# Reshaping a nanobody against a Collinsella helix-turn-helix domain protein

The surface this nanobody covers on its target, a helix-turn-helix domain protein from Collinsella, is formed by several helices, a short connecting loop and the end of the chain shown. It mixes hydrophobic side chains with charged ones and exposed backbone. Every structure and binding effect described here is computed rather than measured.

Target sequence: MQLTAKDPTAQLIDELDEVIANFKKRMAEQPMPCGSRALAFAMQAGLPPRMTYNVSDTAKYLGVDVKTLREEHKAGRLAFIIPVGQERGARIKVDEVDRWLAEN

Starting nanobody sequence: QVQLQESGGGLVQAGGSLRLSCAASGTTRNFLYMGWYRQAPGKERELVAGIKLGGKTNYADSVKSRFTISRDNAKNTVYLQMNSLKPEDTAVYYCAASNTFSIDPDYWGQGTQVTVSS

Folding the sequences together gives this model.
């Protein structure tokens, strides 16, 4: 028994099946569960997983000089934070590193 | 002392391919920008391709789709795969690097000759 090939409903179902298959493929290819490239780099560098790292550890997991990160901060391209109530000990959020790598 | 050393240049027939490599020495640190520039006799040096630490690339229009830049941060090395070469691609090719995302490099290699014959 052979179905008629031009049924509009069957064609729409085929298109939906293709979309679903593409979504399943893209979900299987998703990056690490945390969704952060910077965090992945930090873990590959042997650092414990954190939401922020000091400037030295950030330089370590990116493989760049601390001076490079400080110059990017001075230029306004890379934000540092200092925890509330502290005078020093600048840290860099993994989300900020992710943004910085993506936009530059 | 940071040094950039190009390799892979030479003579090739039109339509052929070459792969250039540039290794950085004198540092273990990655650059925010690495790139390839070229200069033909009597012409100004021009950007060919650049690649940033995050992987973003840019290409001169004249080489887009034919050339591919890539980098290996673990080896501190940048590559330029040049396909479908034309006589117009004949030039000295220079590796360059910067500690900013600017396309104005801080460091330059000595260059490698690429000659494409018809």
């Amino acid at each position: 028994m052979q179905l008629t090939a031009k049924d509009p409903t069957a064609q729409l179902i085929d298109e939906l099946d293709e979309v679903i298959a593409n979504f399943k493929k893209r979900m299987a290819e998703q990056p690490m569960p945390c969704g952060s490239r910077a965090l992945a780099f930090a873990m590959q560098a042997g650092l414990p997983p954190r939401m922020t790292y000091n400037v030295s550890d950030t330089a370590k997991y990116l493989g760049v000089d601390v001076k490079t990160l400080r110059e990017e901060h001075k230029a306004g391209r890379l934000a540092f934070i200092i925890p509330v109530g502290q005078e020093r000990g600048a840290r860099i959020k993994v989300d900020e590193v992710d943004r910085w790598l993506a936009e530059n | 002392q940071v040094q950039l050393q190009e390799s892979g240049g030479g003579l090739v027939q039109a339509g052929g391919s070459l792969r250039l490599s540039c290794a950085a020495s004198g540092t273990t640190r990655n650059f925010l920008y690495m790139g390839w520039y070229r200069q033909a006799p009597g012409k100004e040096r021009e950007l060919v391709a650049g690649i940033k630490l995050g992987g973003k690339t840019n290409y001169a229009d004249s080489v887009k789709s034919r050339f591919t830049i890539s980098r290996d941060n673990a080896k501190n090395t940048v590559y330029l795969q040049m396909n479908s070469l034309k006589p117009e691609d004949t030039a000295v090719y220079y590796c360059a690097a910067s500690n900013t995302f600017s396309i104005d490099p801080d460091y330059w290699g000595q260059g490698t000759q690429v000659t494409v014959s018809s």

Numbering is sequential along each chain and follows no antibody scheme.

At the start, the binder's CDR1 meets the target's loop: R29 lies against V64 and forms a salt bridge with D65, while N30 hydrogen bonds to the backbone of L62 and G63. Binder L32 rests on target T68, E72 and W100. In CDR2, K52, L53, G54 and K56 reach target N104, L101, R37 and E103, respectively. From CDR3, F101 sits against target E72, W100 and N104.

Each step makes one or more substitutions in the incumbent, the best binder so far, and is compared with it.

## Step 1: L53->D

The CDR2 substitution L53->D ranks far worse, and the starting design remains the incumbent. Leucine lies against target L101, whereas the aspartate variant has no reliable binding pose. A carboxylate is costly to remove from water, and a hydrocarbon neighbour offers nothing in return, which probably accounts for the loss.

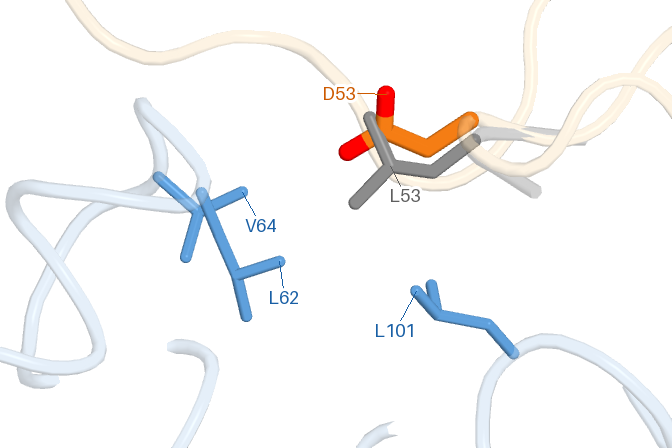
Binder L53->D beside target L62, V64 and L101, with the old side chain gray, the new one orange and target residues blue. In every panel, a dashed line is a polar contact in that particular model; the discussion ignores those that don't recur across predictions.

## Step 2: R29->E, N30->Y, L32->V and K52->H

Combining R29->E, N30->Y and L32->V in CDR1 with K52->H in CDR2 gives a large predicted loss, so the incumbent stands. The model cannot place this variant with confidence. Glutamate would bring a negative charge near target D65, tyrosine removes the amide that bonds to the target's loop, and valine shortens the reach toward target W100. Histidine also alters the contact with target N104. Any of these could contribute.

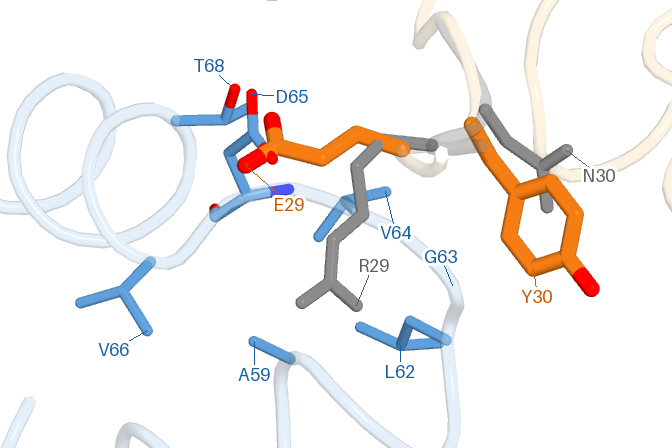
Binder R29->E and N30->Y near target L62, G63, V64 and D65.

## Step 3: T28->S, L53->F and I103->G

With T28->S in CDR1, L53->F in CDR2 and I103->G in CDR3, the design ranks better and becomes the incumbent. Phenylalanine extends the hydrophobic contact from target L101 to L62 and V64. Binder G54 and G55 gain backbone hydrogen bonds with target N104, and binder N30 gains one to target G63. Binder position 28 only grazes G63 before and after, and position 103 has no lasting contact. The wider hydrophobic coverage is a plausible cause, although it is not tested alone.

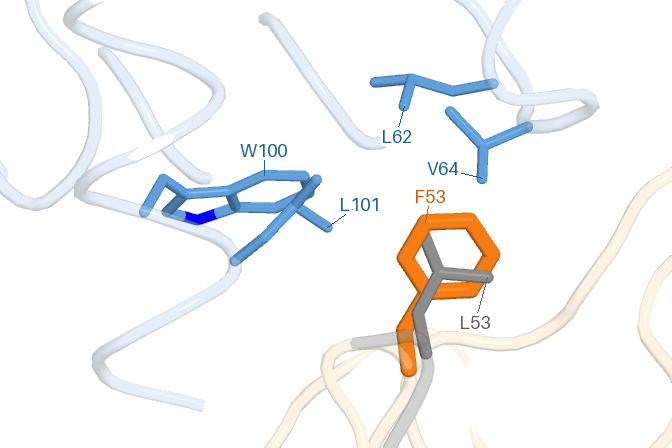
Binder L53->F with target L62, V64, W100 and L101.

## Step 4: R29->M, N30->F and F101->K

A variant carrying R29->M and N30->F in CDR1 and F101->K in CDR3 is expected to be a much weaker binder and is discarded. No dependable pose emerges. Methionine cannot pair with target D65, and phenylalanine lacks the amide that bonds to the backbone of target L62 and G63. Lysine replaces a ring beside target W100 with a flexible, charged chain. Their separate costs are unknown.

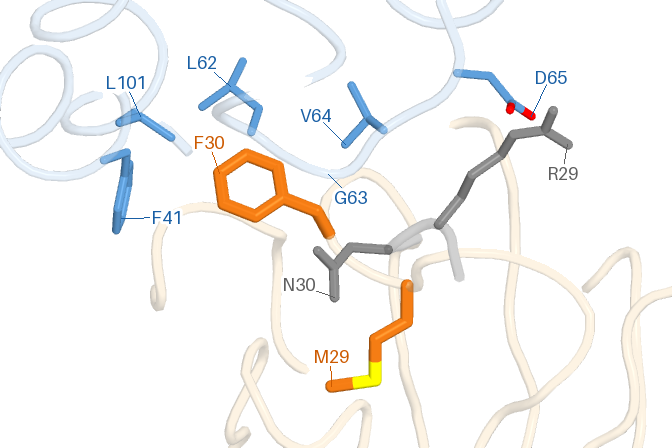
Binder N30->F and R29->M near target L62, G63, V64 and D65.

## Step 5: R29->S

On its own, R29->S in CDR1 yields a large predicted gain and is carried forward. Serine keeps the contact with target V64 and D65 but gives up the salt bridge, so the contacts do not explain the improvement. Perhaps a compact polar residue fits this loop with less strain than a long arginine. An exposed salt bridge can be worth little, because water already satisfies both charges.

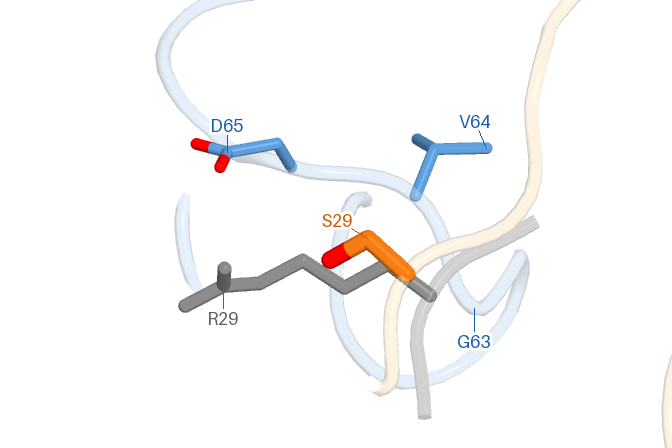
Binder R29->S with target G63, V64 and D65.

## Step 6: N30->A, K52->S and G54->N

N30->A in CDR1, together with K52->S and G54->N in CDR2, is inferior by the score, leaving the incumbent in place. Alanine retains the backbone bond with target G63 but loses the side-chain bond, and serine hardly reaches target N104. Asparagine bonds to target R37 and touches L101, yet the backbone bonds from binder positions 54 to 56 to target N104 disappear. CDR3 picks up contacts with target T68, E71 and E72, which apparently do not compensate.

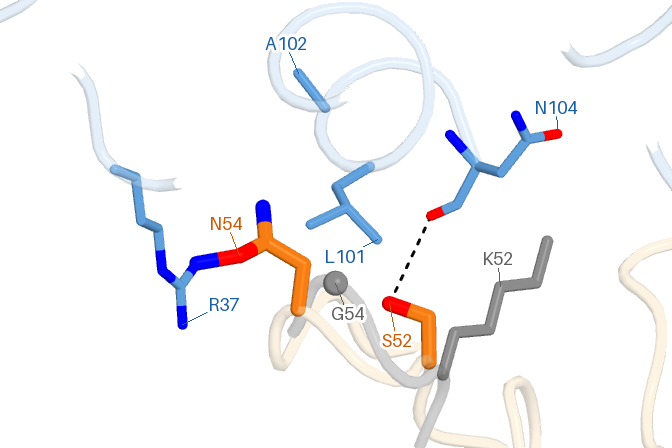
Binder G54->N and K52->S with target R37, L101, A102 and N104.

## Step 7: N30->R, K52->S, G54->E and F101->Y

The set of N30->R in CDR1, K52->S and G54->E in CDR2, and F101->Y in CDR3 ranks far worse and is dropped. Its placement on the target is uncertain. Arginine may be too long to copy the bond from asparagine to target G63, and tyrosine adds a hydroxyl to the ring beside target E72 and W100. Glutamate could in principle pair with target R37, but no such benefit is evident. K52->S still allows a pose in step 6, so it is unlikely to be the whole cause.

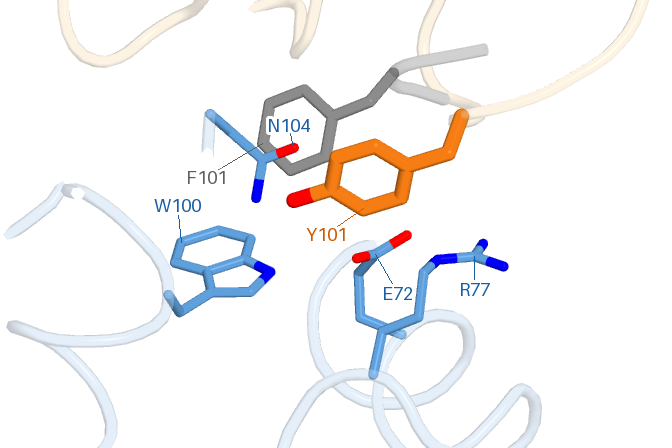
Binder F101->Y near target E72, R77, W100 and N104.

## Step 8: G55->L

Making G55->L in CDR2 brings a predicted loss, and glycine stays. Its backbone bond with target N104 gives way to glancing contacts between leucine and target R37 and N104. Elsewhere, binder S29 trades packing against target D65 for a hydrogen bond. Glycine can adopt backbone angles that other residues resist, and this turn may depend on that freedom.

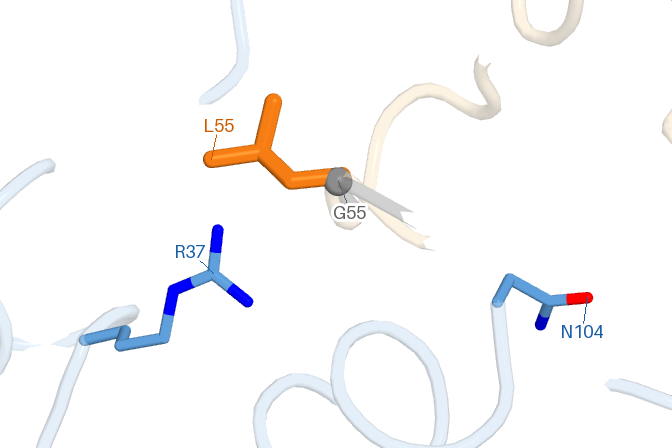
Binder G55->L with target R37 and N104.

## Step 9: S29->Q, L32->V and K56->F

With S29->Q and L32->V in CDR1 and K56->F in CDR2, the design is far inferior by the score and is set aside. The prediction does not settle on a pose. Glutamine restores length beside target V64 and D65, while valine may fall short of target T68, E72 and W100. Phenylalanine removes a positive charge near acidic target E103. All three are reasonable suspects.

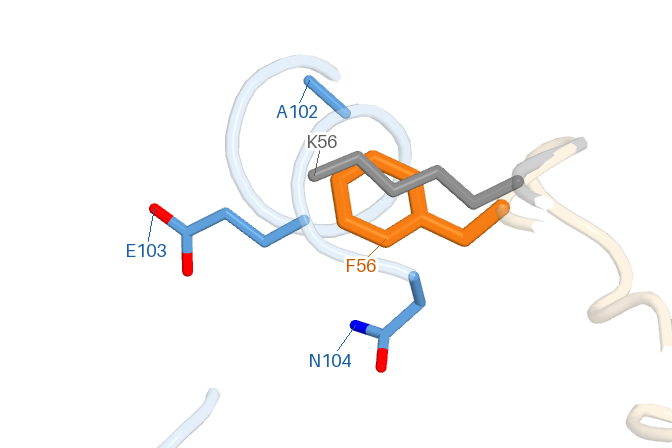
Binder K56->F near target A102, E103 and N104.

## Step 10: G55->Y

G55->Y in CDR2 ranks far worse, so the incumbent is unchanged. Where glycine bonds through its backbone to target N104, tyrosine leaves no trustworthy pose. Read alongside step 8, this suggests that the turn tolerates bulk poorly, whether aliphatic or aromatic.

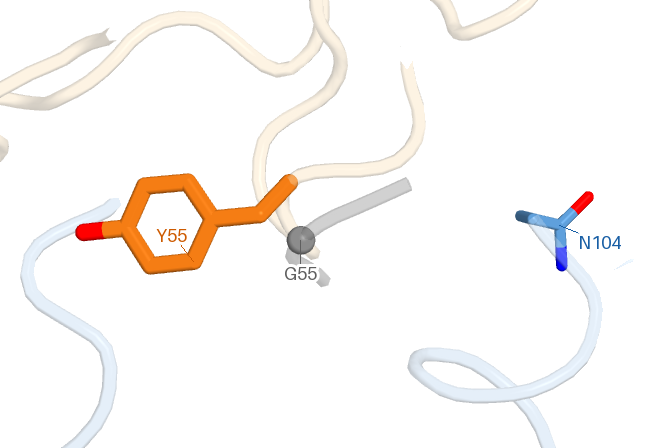
Binder G55->Y near target N104.

## Step 11: F53->L, N99->K, T100->S and D106->S

Pairing F53->L in CDR2 with N99->K, T100->S and D106->S in CDR3 gives a design that is expected to be a stronger binder, and it becomes the incumbent. Binder position 99, which previously brushed target T68, now forms a salt bridge with target D65. Binder S100 hydrogen bonds to target R77, where threonine had no stable partner, while position 106 stays off the interface.

Binder F101 also gains a backbone bond to target E72, and K56 bonds to the backbone of target A102. Meanwhile, leucine 53 retreats to target L101 alone, and the CDR2 backbone bonds with target N104 are lost. The new polar contacts plausibly outweigh these losses, but no single substitution can take the credit.

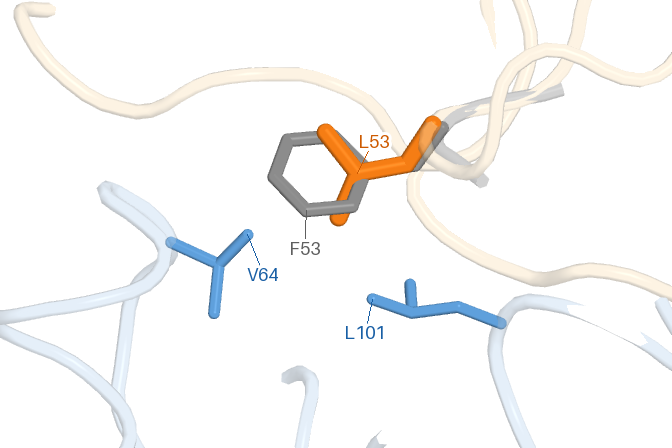
Binder F53->L with target V64 and L101.

## Step 12: S29->F, L53->V, K56->E and S100->N

A large predicted loss follows S29->F in CDR1, L53->V and K56->E in CDR2, and S100->N in CDR3, and none is kept. The variant lacks a credible pose. Phenylalanine may crowd target V64 and D65, and valine may not reach target L101. Glutamate cannot donate lysine's hydrogen bond to target A102 and would sit near acidic E103. Asparagine could also disturb the bond to target R77.

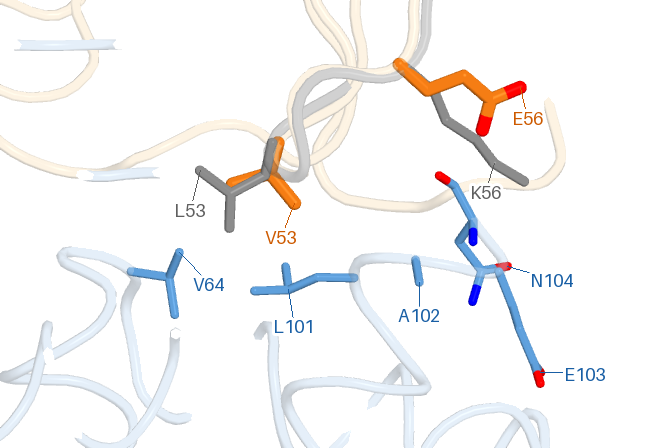
Binder K56->E and L53->V near target V64, L101, A102, E103 and N104.

## Step 13: G54->V

The CDR2 substitution G54->V ranks about the same, so the incumbent keeps its glycine. Valine exchanges a backbone bond to target R37 for packing against R37, F41 and L101. Binder K52 and K56 gain bonds to the backbone of target N104, but binder L53 loses its contact with target L101. The gains and losses seem to cancel, with valine taking over part of its neighbour's role.

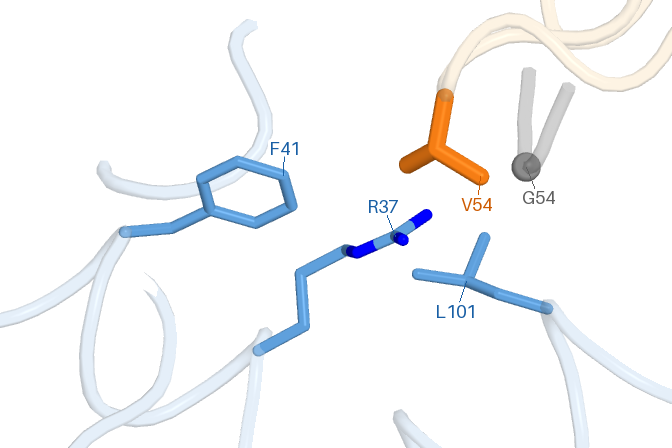
Binder G54->V with target R37, F41 and L101.

## Step 14: S29->N, K99->N and S106->D

S29->N in CDR1, with the CDR3 reversions K99->N and S106->D, is expected to be a much weaker binder and is not adopted. Asparagine 29 still lies against target V64 and D65, and binder position 106 remains out of contact. Position 99 loses its salt bridge with target D65, and the bonds from binder S100 to target R77 and binder F101 to target E72 vanish too. This suggests that lysine helps anchor CDR3, although the other substitutions may matter.

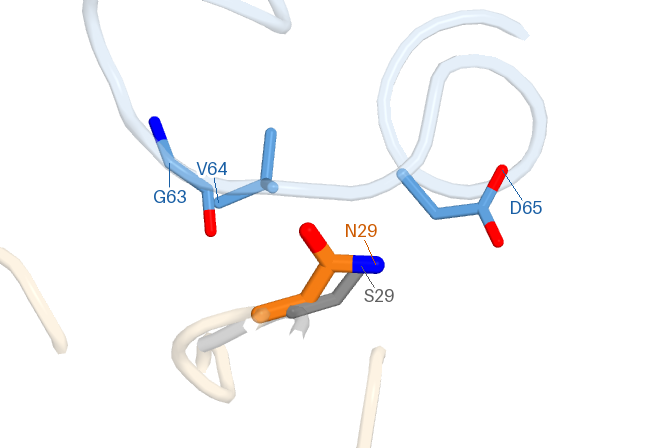
Binder S29->N with target G63, V64 and D65.

## Step 15: L32->I, G54->V and F101->W

The combination of L32->I in CDR1, G54->V in CDR2 and F101->W in CDR3 is far inferior by the score, and the incumbent holds. No well-defined complex is predicted. Since G54->V alone is neutral, suspicion falls on the other two, which both alter residues lying against target E72 and W100. Isoleucine branches closer to the backbone and tryptophan is larger, so shape may matter here as well as hydrophobicity.

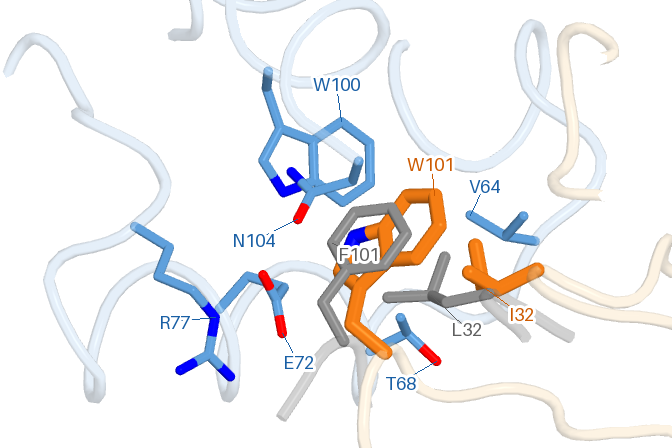
Binder F101->W and L32->I near target T68, E72, W100 and N104.

## Step 16: S28->V, S29->G and F101->Q

Introducing S28->V and S29->G in CDR1 and F101->Q in CDR3 produces a large predicted loss, and the variant is rejected. Valine and glycine only skim the target's loop. Glutamine hydrogen bonds to target E72 and N104 but loses the ring's contact with target W100. Binder L53 shifts from target L101 to W100, and the CDR2 glycines regain backbone bonds with target N104, while the bonds to target A102 and R77 go. The new polar contacts appear not to make up for the lost packing and bonds.

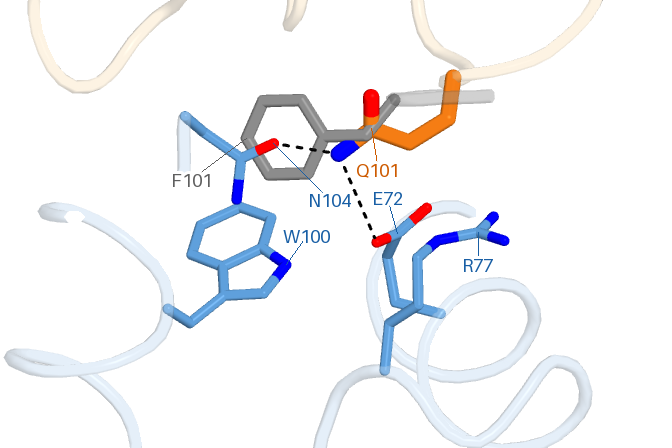
Binder F101->Q with target E72, R77, W100 and N104.

## The resulting design

The overall best is the design from step 11. It ranks far better than the start and has a confidently predicted interface. It carries T28->S, R29->S, N99->K, T100->S, I103->G and D106->S, with position 53 back at leucine.

Final nanobody sequence: QVQLQESGGGLVQAGGSLRLSCAASGTSSNFLYMGWYRQAPGKERELVAGIKLGGKTNYADSVKSRFTISRDNAKNTVYLQMNSLKPEDTAVYYCAASKSFSGDPSYWGQGTQVTVSS

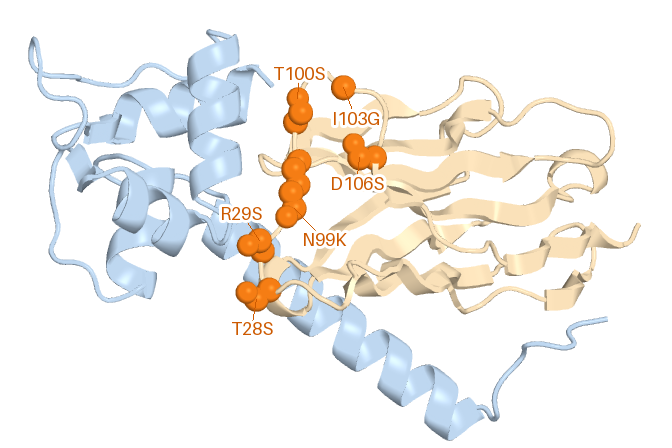
The final complex, with the target pale blue, the binder pale orange and side chains that differ from the start as orange spheres.

## What this target wants from a binder

Along the target's G63 to D65 loop, the predictions favor serine at binder position 29 and asparagine at 30. Serine's advantage over arginine is isolated by a single substitution, whereas the case for asparagine rests on combined changes.

Around target W100 and E72, the favored side chains are leucine at binder position 32 and phenylalanine at 101. Every variant that changes either ranks far worse, though always with other substitutions present. Target L101 suits a hydrophobic partner at binder position 53, either leucine or phenylalanine.

At the polar edges, the predictions favor binder K99 facing target D65, binder S100 facing target R77, and binder K52 and K56 by the end of the target chain. Binder position 54 accepts glycine or valine, while 55 does best as glycine. The clearest things to avoid, by these predictions, are aspartate at binder position 53, bulk at 55 and a return to arginine at 29.